Minibinder variants against ribosomal protein eS6 from Haloprofundus

The target was eS6, a protein of the small ribosomal subunit of the archaeon Haloprofundus. The binding site ran across several of its beta strands and the neighbouring loops, mixing aliphatic side chains with glycines and polar or charged residues.

Target sequence: MADFKVVVADPEDGSTHQFDADGQDANRFLGRDLGDEVDGGAVGLDGFTLELTGGSDKAGRPMRKDVPGPNLKSLLLEGGVGYKPSRDGERKRISVRGREISEEVVQINAKVVDGGSVADALGGDDEDGDEDDE

Starting binder sequence: GRLSAEELIRRAERVFEKMPEQREMFEKFKAFLLEGEAVADSPEGREIFELAYEFLYDMYMAAKEELEERERRQ

Structure prediction before any mutation:
Amino acid sequence: MADFKVVVADPEDGSTHQFDADGQDANRFLGRDLGDEVDGGAVGLDGFTLELTGGSDKAGRPMRKDVPGPNLKSLLLEGGVGYKPSRDGERKRISVRGREISEEVVQINAKVVDGGSVADALGGDDEDGDEDDE
Amino acid sequence: GRLSAEELIRRAERVFEKMPEQREMFEKFKAFLLEGEAVADSPEGREIFELAYEFLYDMYMAAKEELEERERRQ
């Protein structure tokens, strides 16, 4: 079952907001690629359009837009820092996730491309939690 | 400039001490960031490190904002 943390950046004021998407809401992300636009209704932001900019899987491996599909791509990279291509810096295996969102993904990053201010939309959904000023 | 990976990790650790529900995910992002840093000598390794850094930074900023909001409402 898919369950995502969706981190939405609002470029209008530089704020960042996180949401949980599960059930039918999570299904709206499955099969989408980085770079796609998604209706903000998936995270309760009706009237917004979001662009998927990144993500990470359950083991912390980032998604790369230039890797098609939902699967891992394994790379052999030289270790070390700077100019030091030492013998001890022999190659290390690093995996990255393809650009297609799957159940292996845990966090999706997105940005607002249309819909106005996320902060205003969240504030306009007044909740009982603001009932005291103690 | 921007925070070093070490400084970002240090700040993120302080935030996620107060947000245990996200701690496991943070630890995985941290582990990958450090792995990426170890291979950042090559152009592709550098790109992978930068992806990991951006993810941890966004996670940290969103969590920090949420934590500050919770404290303002108490």

The binder had 74 residues and met the target mainly through its second and third helices. All structures and effects on binding described here were computed, not measured. Each trial made one or more replacements in the best design so far, called the parent, and was compared with it.

Trial 1 made the replacement Phe32Tyr in the binder's second helix, where the phenylalanine lay against target Gly60, Arg61, Pro62 and Ile94. Computed binding went down, and the starting design remained the parent. The variant could not be placed reliably on the target, so its contacts were unknown. The added hydroxyl may have lacked room or a polar partner in this patch.

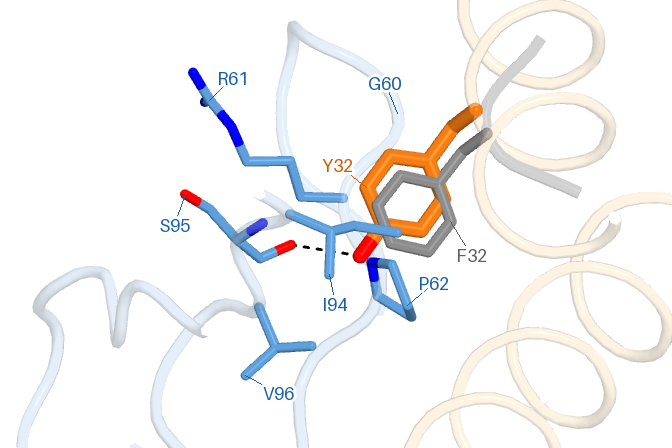
Phe32Tyr, with the old binder side chain in gray, the new one in orange, and target residues including Gly60, Arg61, Pro62 and Ile94 in blue. Here and below, any dashes link polar atoms that lie close in one sampled model; the description keeps to bonds found in a majority of the models.

Trial 2 changed the same ring, beside target Pro62 and Ile94, with Phe32Thr. This variant ranked worse and was dropped. It too lacked a dependable bound structure. Threonine is small, polar and a poor helix former, and probably could not cover the surface that the ring had covered.

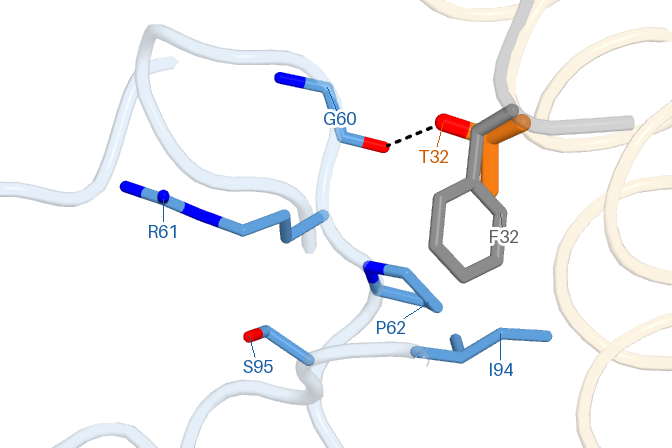
Phe32Thr beside target Gly60, Arg61, Pro62 and Ile94.

In trial 3, Glu66Ala shortened a third-helix residue that had hydrogen-bonded to target Gln18. The ranking was about the same, and the parent stayed. The alanine only grazed Gln18, while binder Ala62 gained contact with target Val7. The hydrogen bond apparently contributed little, or the new packing made up for it.

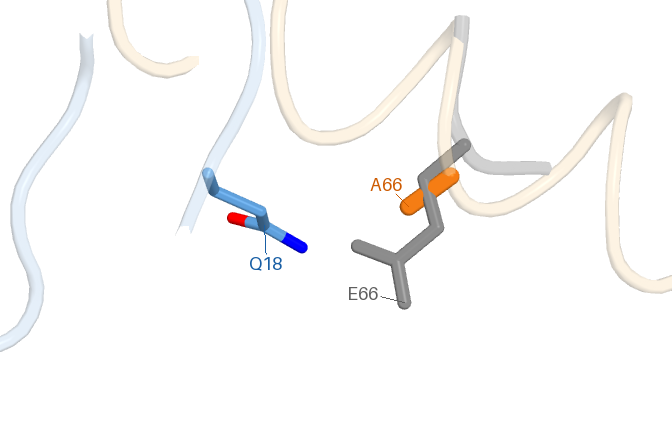
Glu66Ala beside target Gln18.

Trial 4 introduced Asp58Leu in the third helix, where the aspartate had formed a hydrogen bond with target Asn109. The modelled interaction got stronger, and this variant became the parent. Leucine rested against Asn109 without the hydrogen bond. Burying a carboxylate means stripping away tightly held water, so a nonpolar side chain probably covered this strand surface at lower cost.

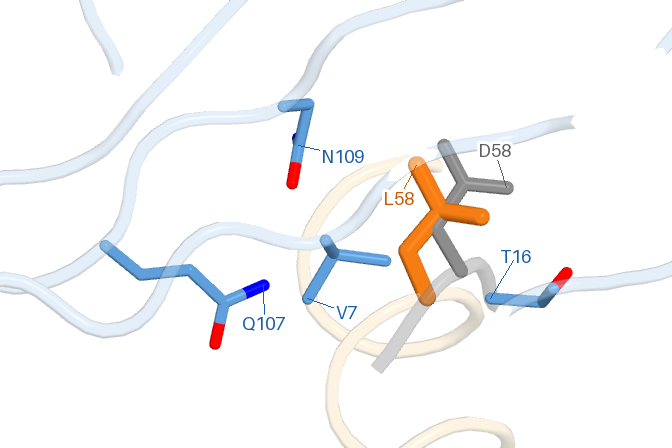
Asp58Leu with target Val7, Thr16, Gln107 and Asn109.

Trial 5 combined Gln22Trp/Glu47Tyr. Binder Gln22 had only brushed target Lys5, whereas Glu47 had formed a salt bridge with target Arg64. The result was a far poorer predicted binder and was discarded. No trustworthy arrangement of the complex emerged. Loss of the charge pair and the bulk of tryptophan were both plausible causes, which this trial could not separate.

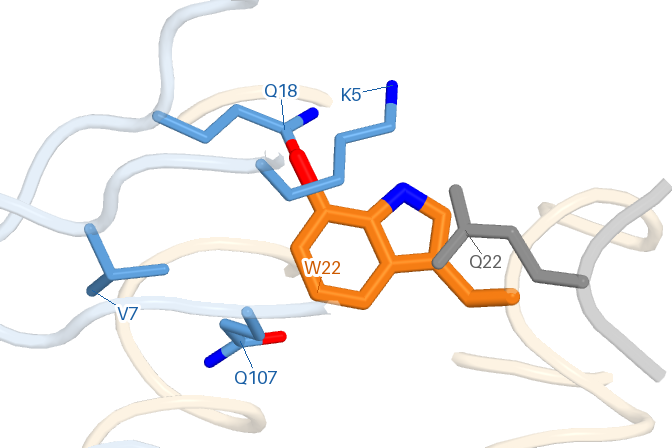
Gln22Trp with target Lys5, Val7, Gln18 and Gln107.

Trial 6 tested Lys28Met at a second-helix position that touched target Ala59. Computed binding went down, so the lysine was kept. Methionine contacted target Lys58 as well as Ala59, and binder Glu35 reached target Ile94, but binder Met25 lost its contact with Lys58. These small exchanges did not clearly explain the decline.

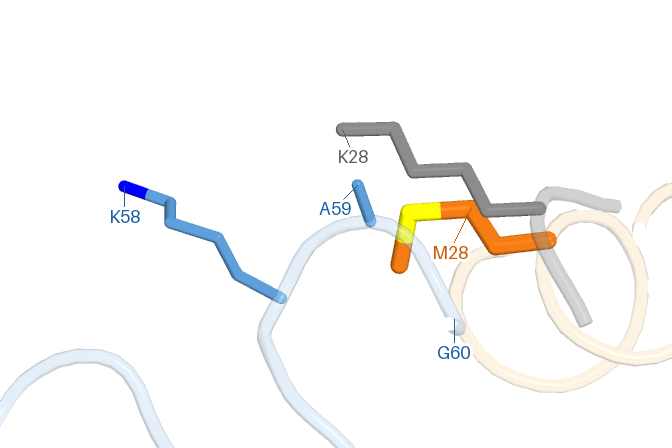
Lys28Met beside target Lys58, Ala59 and Gly60.

In trial 7, Glu65Arg reversed the charge of a third-helix residue that had made only glancing contact with target Thr16. The variant ranked better and was carried forward. Arginine lay against target His17 and hydrogen-bonded to it. Its length and its hydrogen-bond donors probably let it engage a part of the strand that glutamate had left unused.

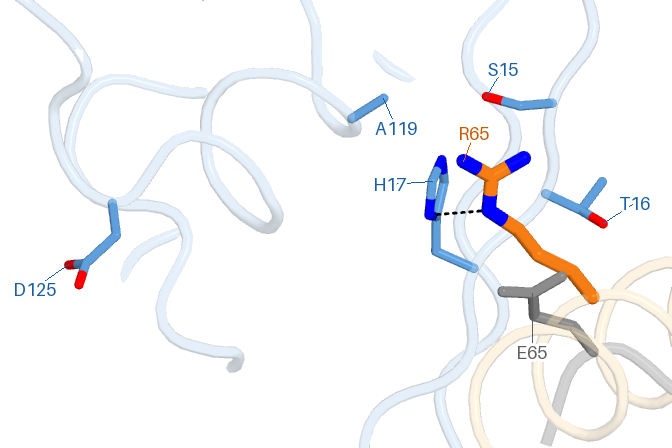
Glu65Arg with target Ser15, Thr16, His17, Ala119 and Asp125.

Trial 8 put Gln22Trp/Met25Tyr into the second helix, where the parent's Gln22 touched target Lys5 and its Met25 touched target Lys58. The modelled interaction got much weaker, and neither replacement was kept. Each ring retained its lysine contact. Elsewhere, binder Glu35 gained a salt bridge to target Lys92, and Arg65 a hydrogen bond to the backbone of target Thr16. However, the backbones of binder Met61 and Ala62 lost their hydrogen bonds to Thr16, and Glu44 no longer packed against target Arg64. Such distant changes suggested that the rings had shifted the whole binder. Tryptophan at 22 had now appeared in two large declines, though never alone.

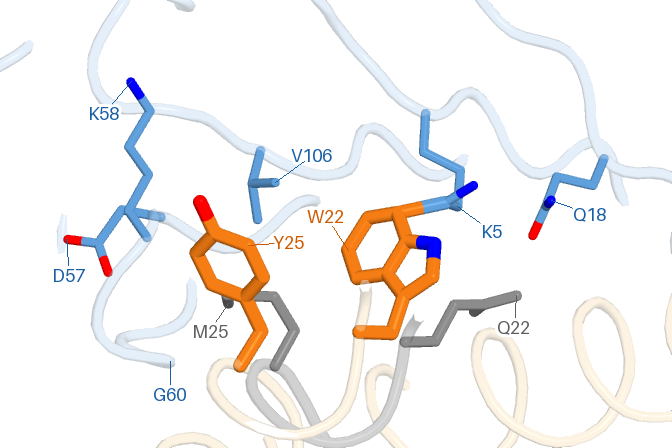
Gln22Trp/Met25Tyr with target Lys5, Gln18, Lys58 and Val106.

Trial 9 made Ala38Tyr in the second helix, at a residue whose backbone hydrogen-bonded to that of target Gly80. Computed binding was essentially unchanged, and the alanine stayed. Tyrosine preserved that bond, leaned on target Gly79 and Lys92, and hydrogen-bonded to target Glu90. These gains may have been offset, because binder Val39 lost contact with Lys92 and binder Glu47 came near the like charge of target Asp66.

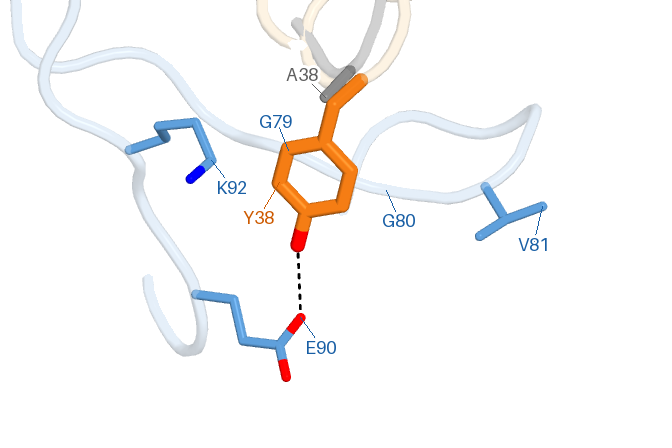
Ala38Tyr with target Gly79, Gly80, Glu90 and Lys92.

Trial 10 paired Phe32Leu/Val39Ile. The phenylalanine had covered target Gly60 to Pro62 and Ile94, and the valine had sat against target Leu77 and Lys92. The pair ranked far worse and was set aside, with a binding mode too uncertain to interpret. Losing the ring was a plausible cause, given the earlier results at position 32, but crowding by the larger isoleucine could also have contributed.

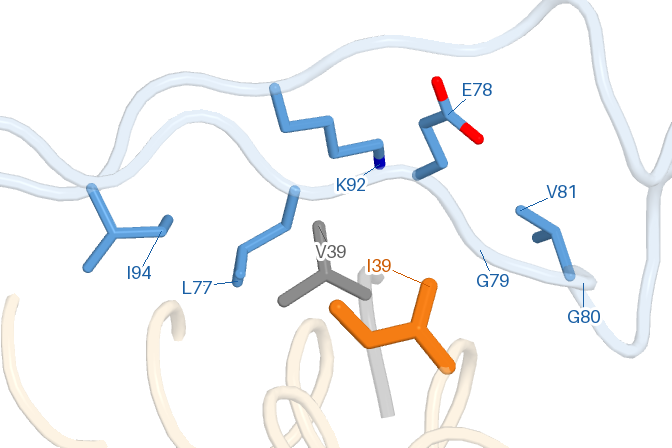
Val39Ile with target Leu77, Glu78, Lys92 and Ile94.

Trial 11 brought Phe55Asn/Leu58Ile into the third helix. Phe55 had lain over target Gly55, Ser56, Gln107 and Asn109, and Leu58 had touched Asn109. Computed binding went up sharply, making this the new parent. Binder Asn55 stayed against Ser56 and formed hydrogen bonds with Asn109 and the backbone of Gly55, while its own backbone bonded to Gln107. Ile58 contacted target Val7 and Asn109. Binder Phe29 also gained contact with Gln107, although Glu44 lost packing against target Arg64 and Leu77, and Met61 lost its backbone bond to target Thr16. A small amide probably satisfied polar groups that the phenyl ring had merely covered, but this trial alone could not divide the credit.

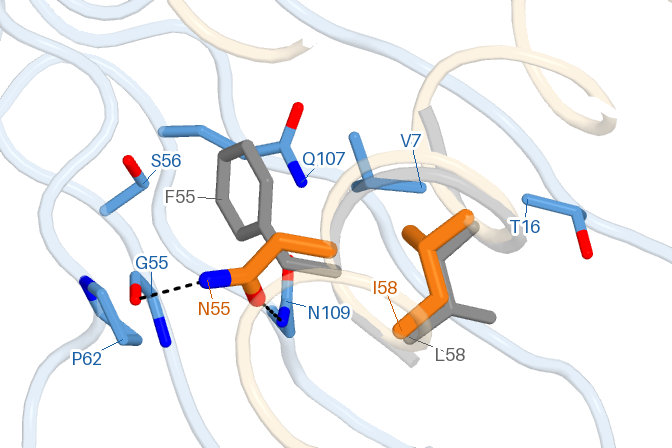
Phe55Asn/Leu58Ile with target Val7, Gly55, Ser56, Gln107 and Asn109.

In trial 12, Asp41Trp altered the loop between the second and third helices, where aspartate touched target Gly80 and Val81. The ranking hardly moved, and the parent was retained. Tryptophan kept Gly80 and traded Val81 for target Pro85. Exchanging one loop contact for another apparently brought no net benefit.

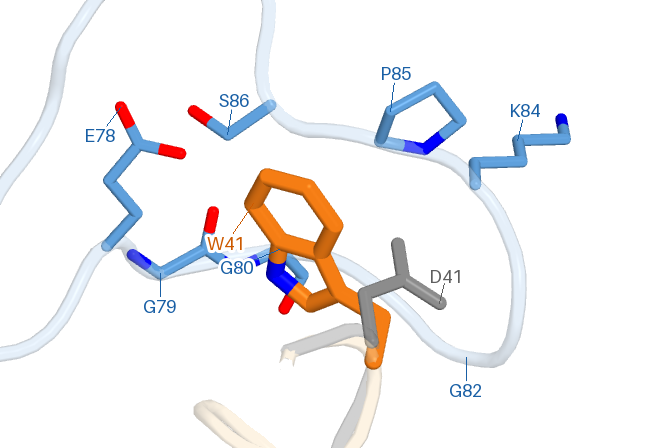
Asp41Trp with target Gly79, Gly80, Gly82 and Pro85.

Trial 13 tested Ala62Ile, at a third-helix position facing target Val7 and Gln18. The modelled interaction stayed about as strong, and the replacement was not adopted. Isoleucine touched the same residues, suggesting that there was room for its bulk but little additional surface to bury.

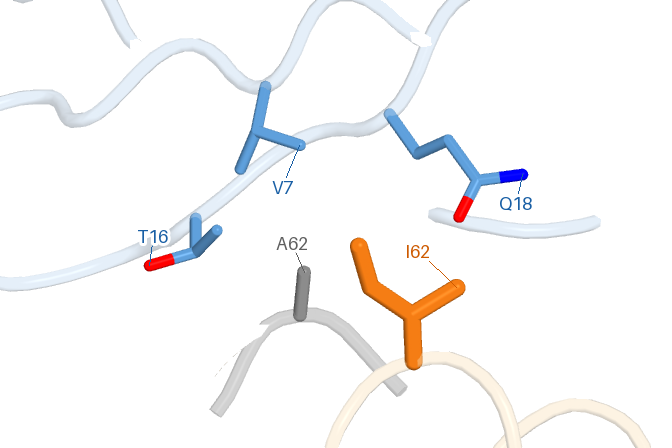
Ala62Ile with target Val7, Thr16 and Gln18.

Trial 14 made Ile58Leu, where the isoleucine had contacted target Val7 and Asn109. This was a better predicted binder and became the parent. Leucine itself touched only Asn109, but binder Asn55 now packed against target Gly55, and Met61 and Ala62 against target Thr16. Leucine suits a helix better than beta-branched isoleucine and may have let its neighbours settle closer. Since this design differed from the trial 7 variant only by Phe55Asn, the large gain in trial 11 could now be attributed to the asparagine.

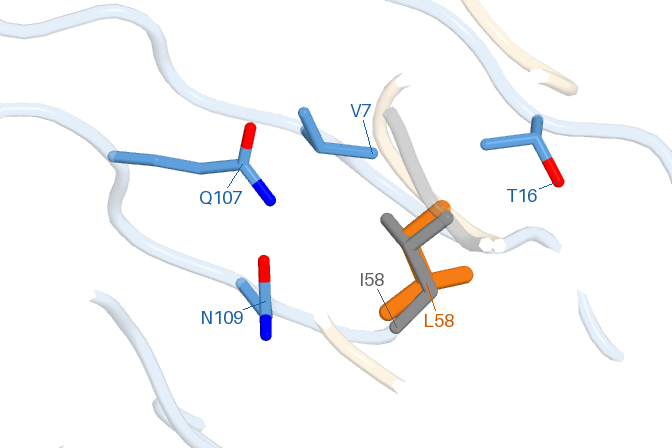
Ile58Leu with target Val7, Thr16, Gln107 and Asn109.

Trial 15 introduced Ala62Gln, with the alanine now lying against target Val7, Thr16, His17 and Gln18. Computed binding held roughly level, so alanine remained. Glutamine kept those contacts and added hydrogen bonds to Thr16 and the backbone of Gln18. Among other shifts, binder Gln22 lost its hydrogen bond to Gln18 and binder Arg65 its bond to His17, so the new bonds probably just replaced existing ones.

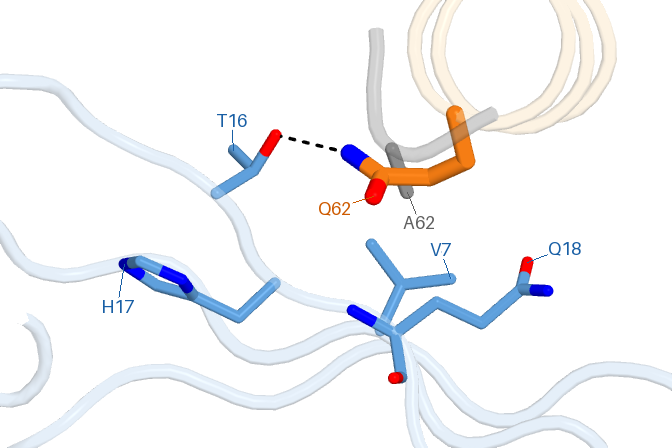
Ala62Gln with target Val7, Thr16, His17 and Gln18.

In trial 16, Glu37Tyr changed a second-helix residue that had no consistent contact with the target. The variant ranked alongside the parent and was not kept. Tyrosine only skimmed target Val81, and probably sat too far from the interface to matter.

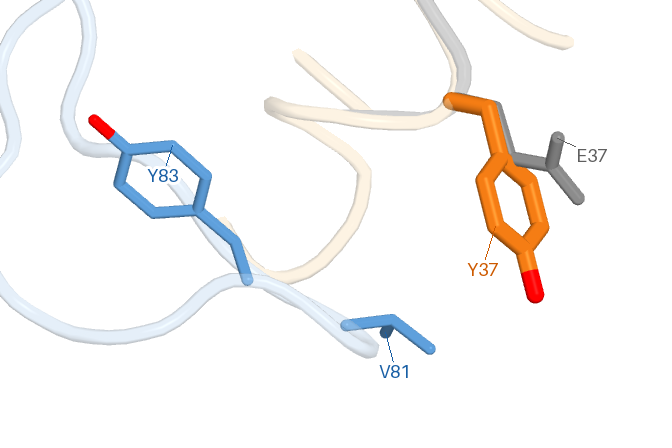
Glu37Tyr with target Val81 and Tyr83.

Trial 17 combined Glu44Tyr/Leu58Phe in the third helix. Glu44 had formed a salt bridge with target Arg64 and touched target Leu75, while Leu58 had rested on target Asn109. The modelled interaction got weaker, and the parent stood. Tyrosine packed against Arg64 and Leu75, with a hydrogen bond to Arg64 in place of the salt bridge. Phenylalanine reached target Val7 and Ala9 as well as Asn109, but binder Ala62 lost contact with target Thr16 and His17, and Gln22 lost its bond to target Gln18. The missing charge pair, a ring pushing the helix outward, or both could have been responsible.

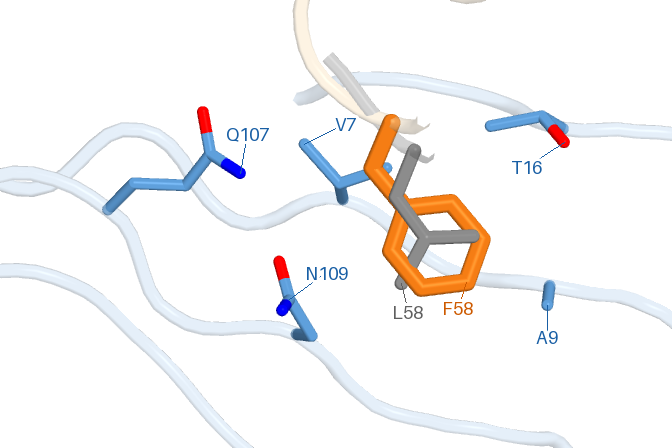
Leu58Phe with target Val7, Ala9, Thr16, Gln107 and Asn109.

The best design overall came from trial 14 and carried Phe55Asn/Asp58Leu/Glu65Arg. It ranked far better than the starting design, and its interface was predicted with confidence.

Final binder sequence: GRLSAEELIRRAERVFEKMPEQREMFEKFKAFLLEGEAVADSPEGREIFELAYENLYLMYMAAKRELEERERRQ

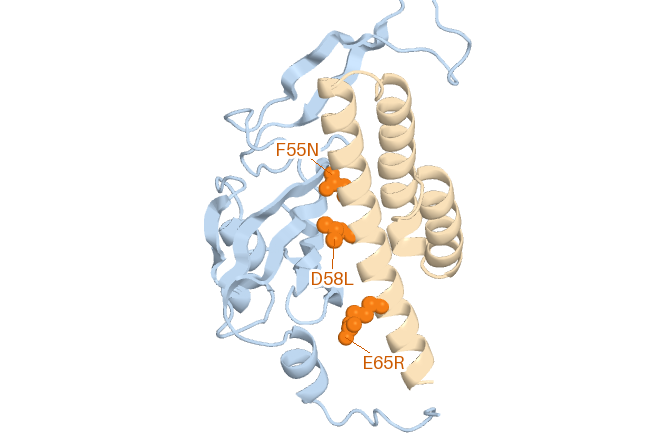
The whole final complex, with the target in pale blue, the binder in pale orange and the side chains that differ from the start as orange spheres.

Taken together, the predictions favored a binder that combined nonpolar packing with well-placed polar groups. The clearest preference was for asparagine over phenylalanine at binder position 55, hydrogen-bonding among target Gly55, Gln107 and Asn109. Leucine at 58, against target Asn109, was preferred to aspartate or isoleucine, and arginine at 65 extended the interface to target His17. Phenylalanine at 32, over target Gly60 to Pro62 and Ile94, was preferred to tyrosine or threonine. Binder Phe29, Val39, Ile48 and Leu51 supplied the surrounding nonpolar contacts, and Glu44 and Glu47 paired with target Arg64, although none of these was tested alone.

The predictions argued against replacing Phe32 or putting methionine in place of Lys28. Less certainly, because the replacements came in pairs, they disfavored large rings at binder positions 22, 25 and 58 and tyrosine in place of either glutamate facing Arg64. Larger side chains at 37, 38, 41 and 62, or alanine at 66, made little difference to computed binding, even where they added contacts.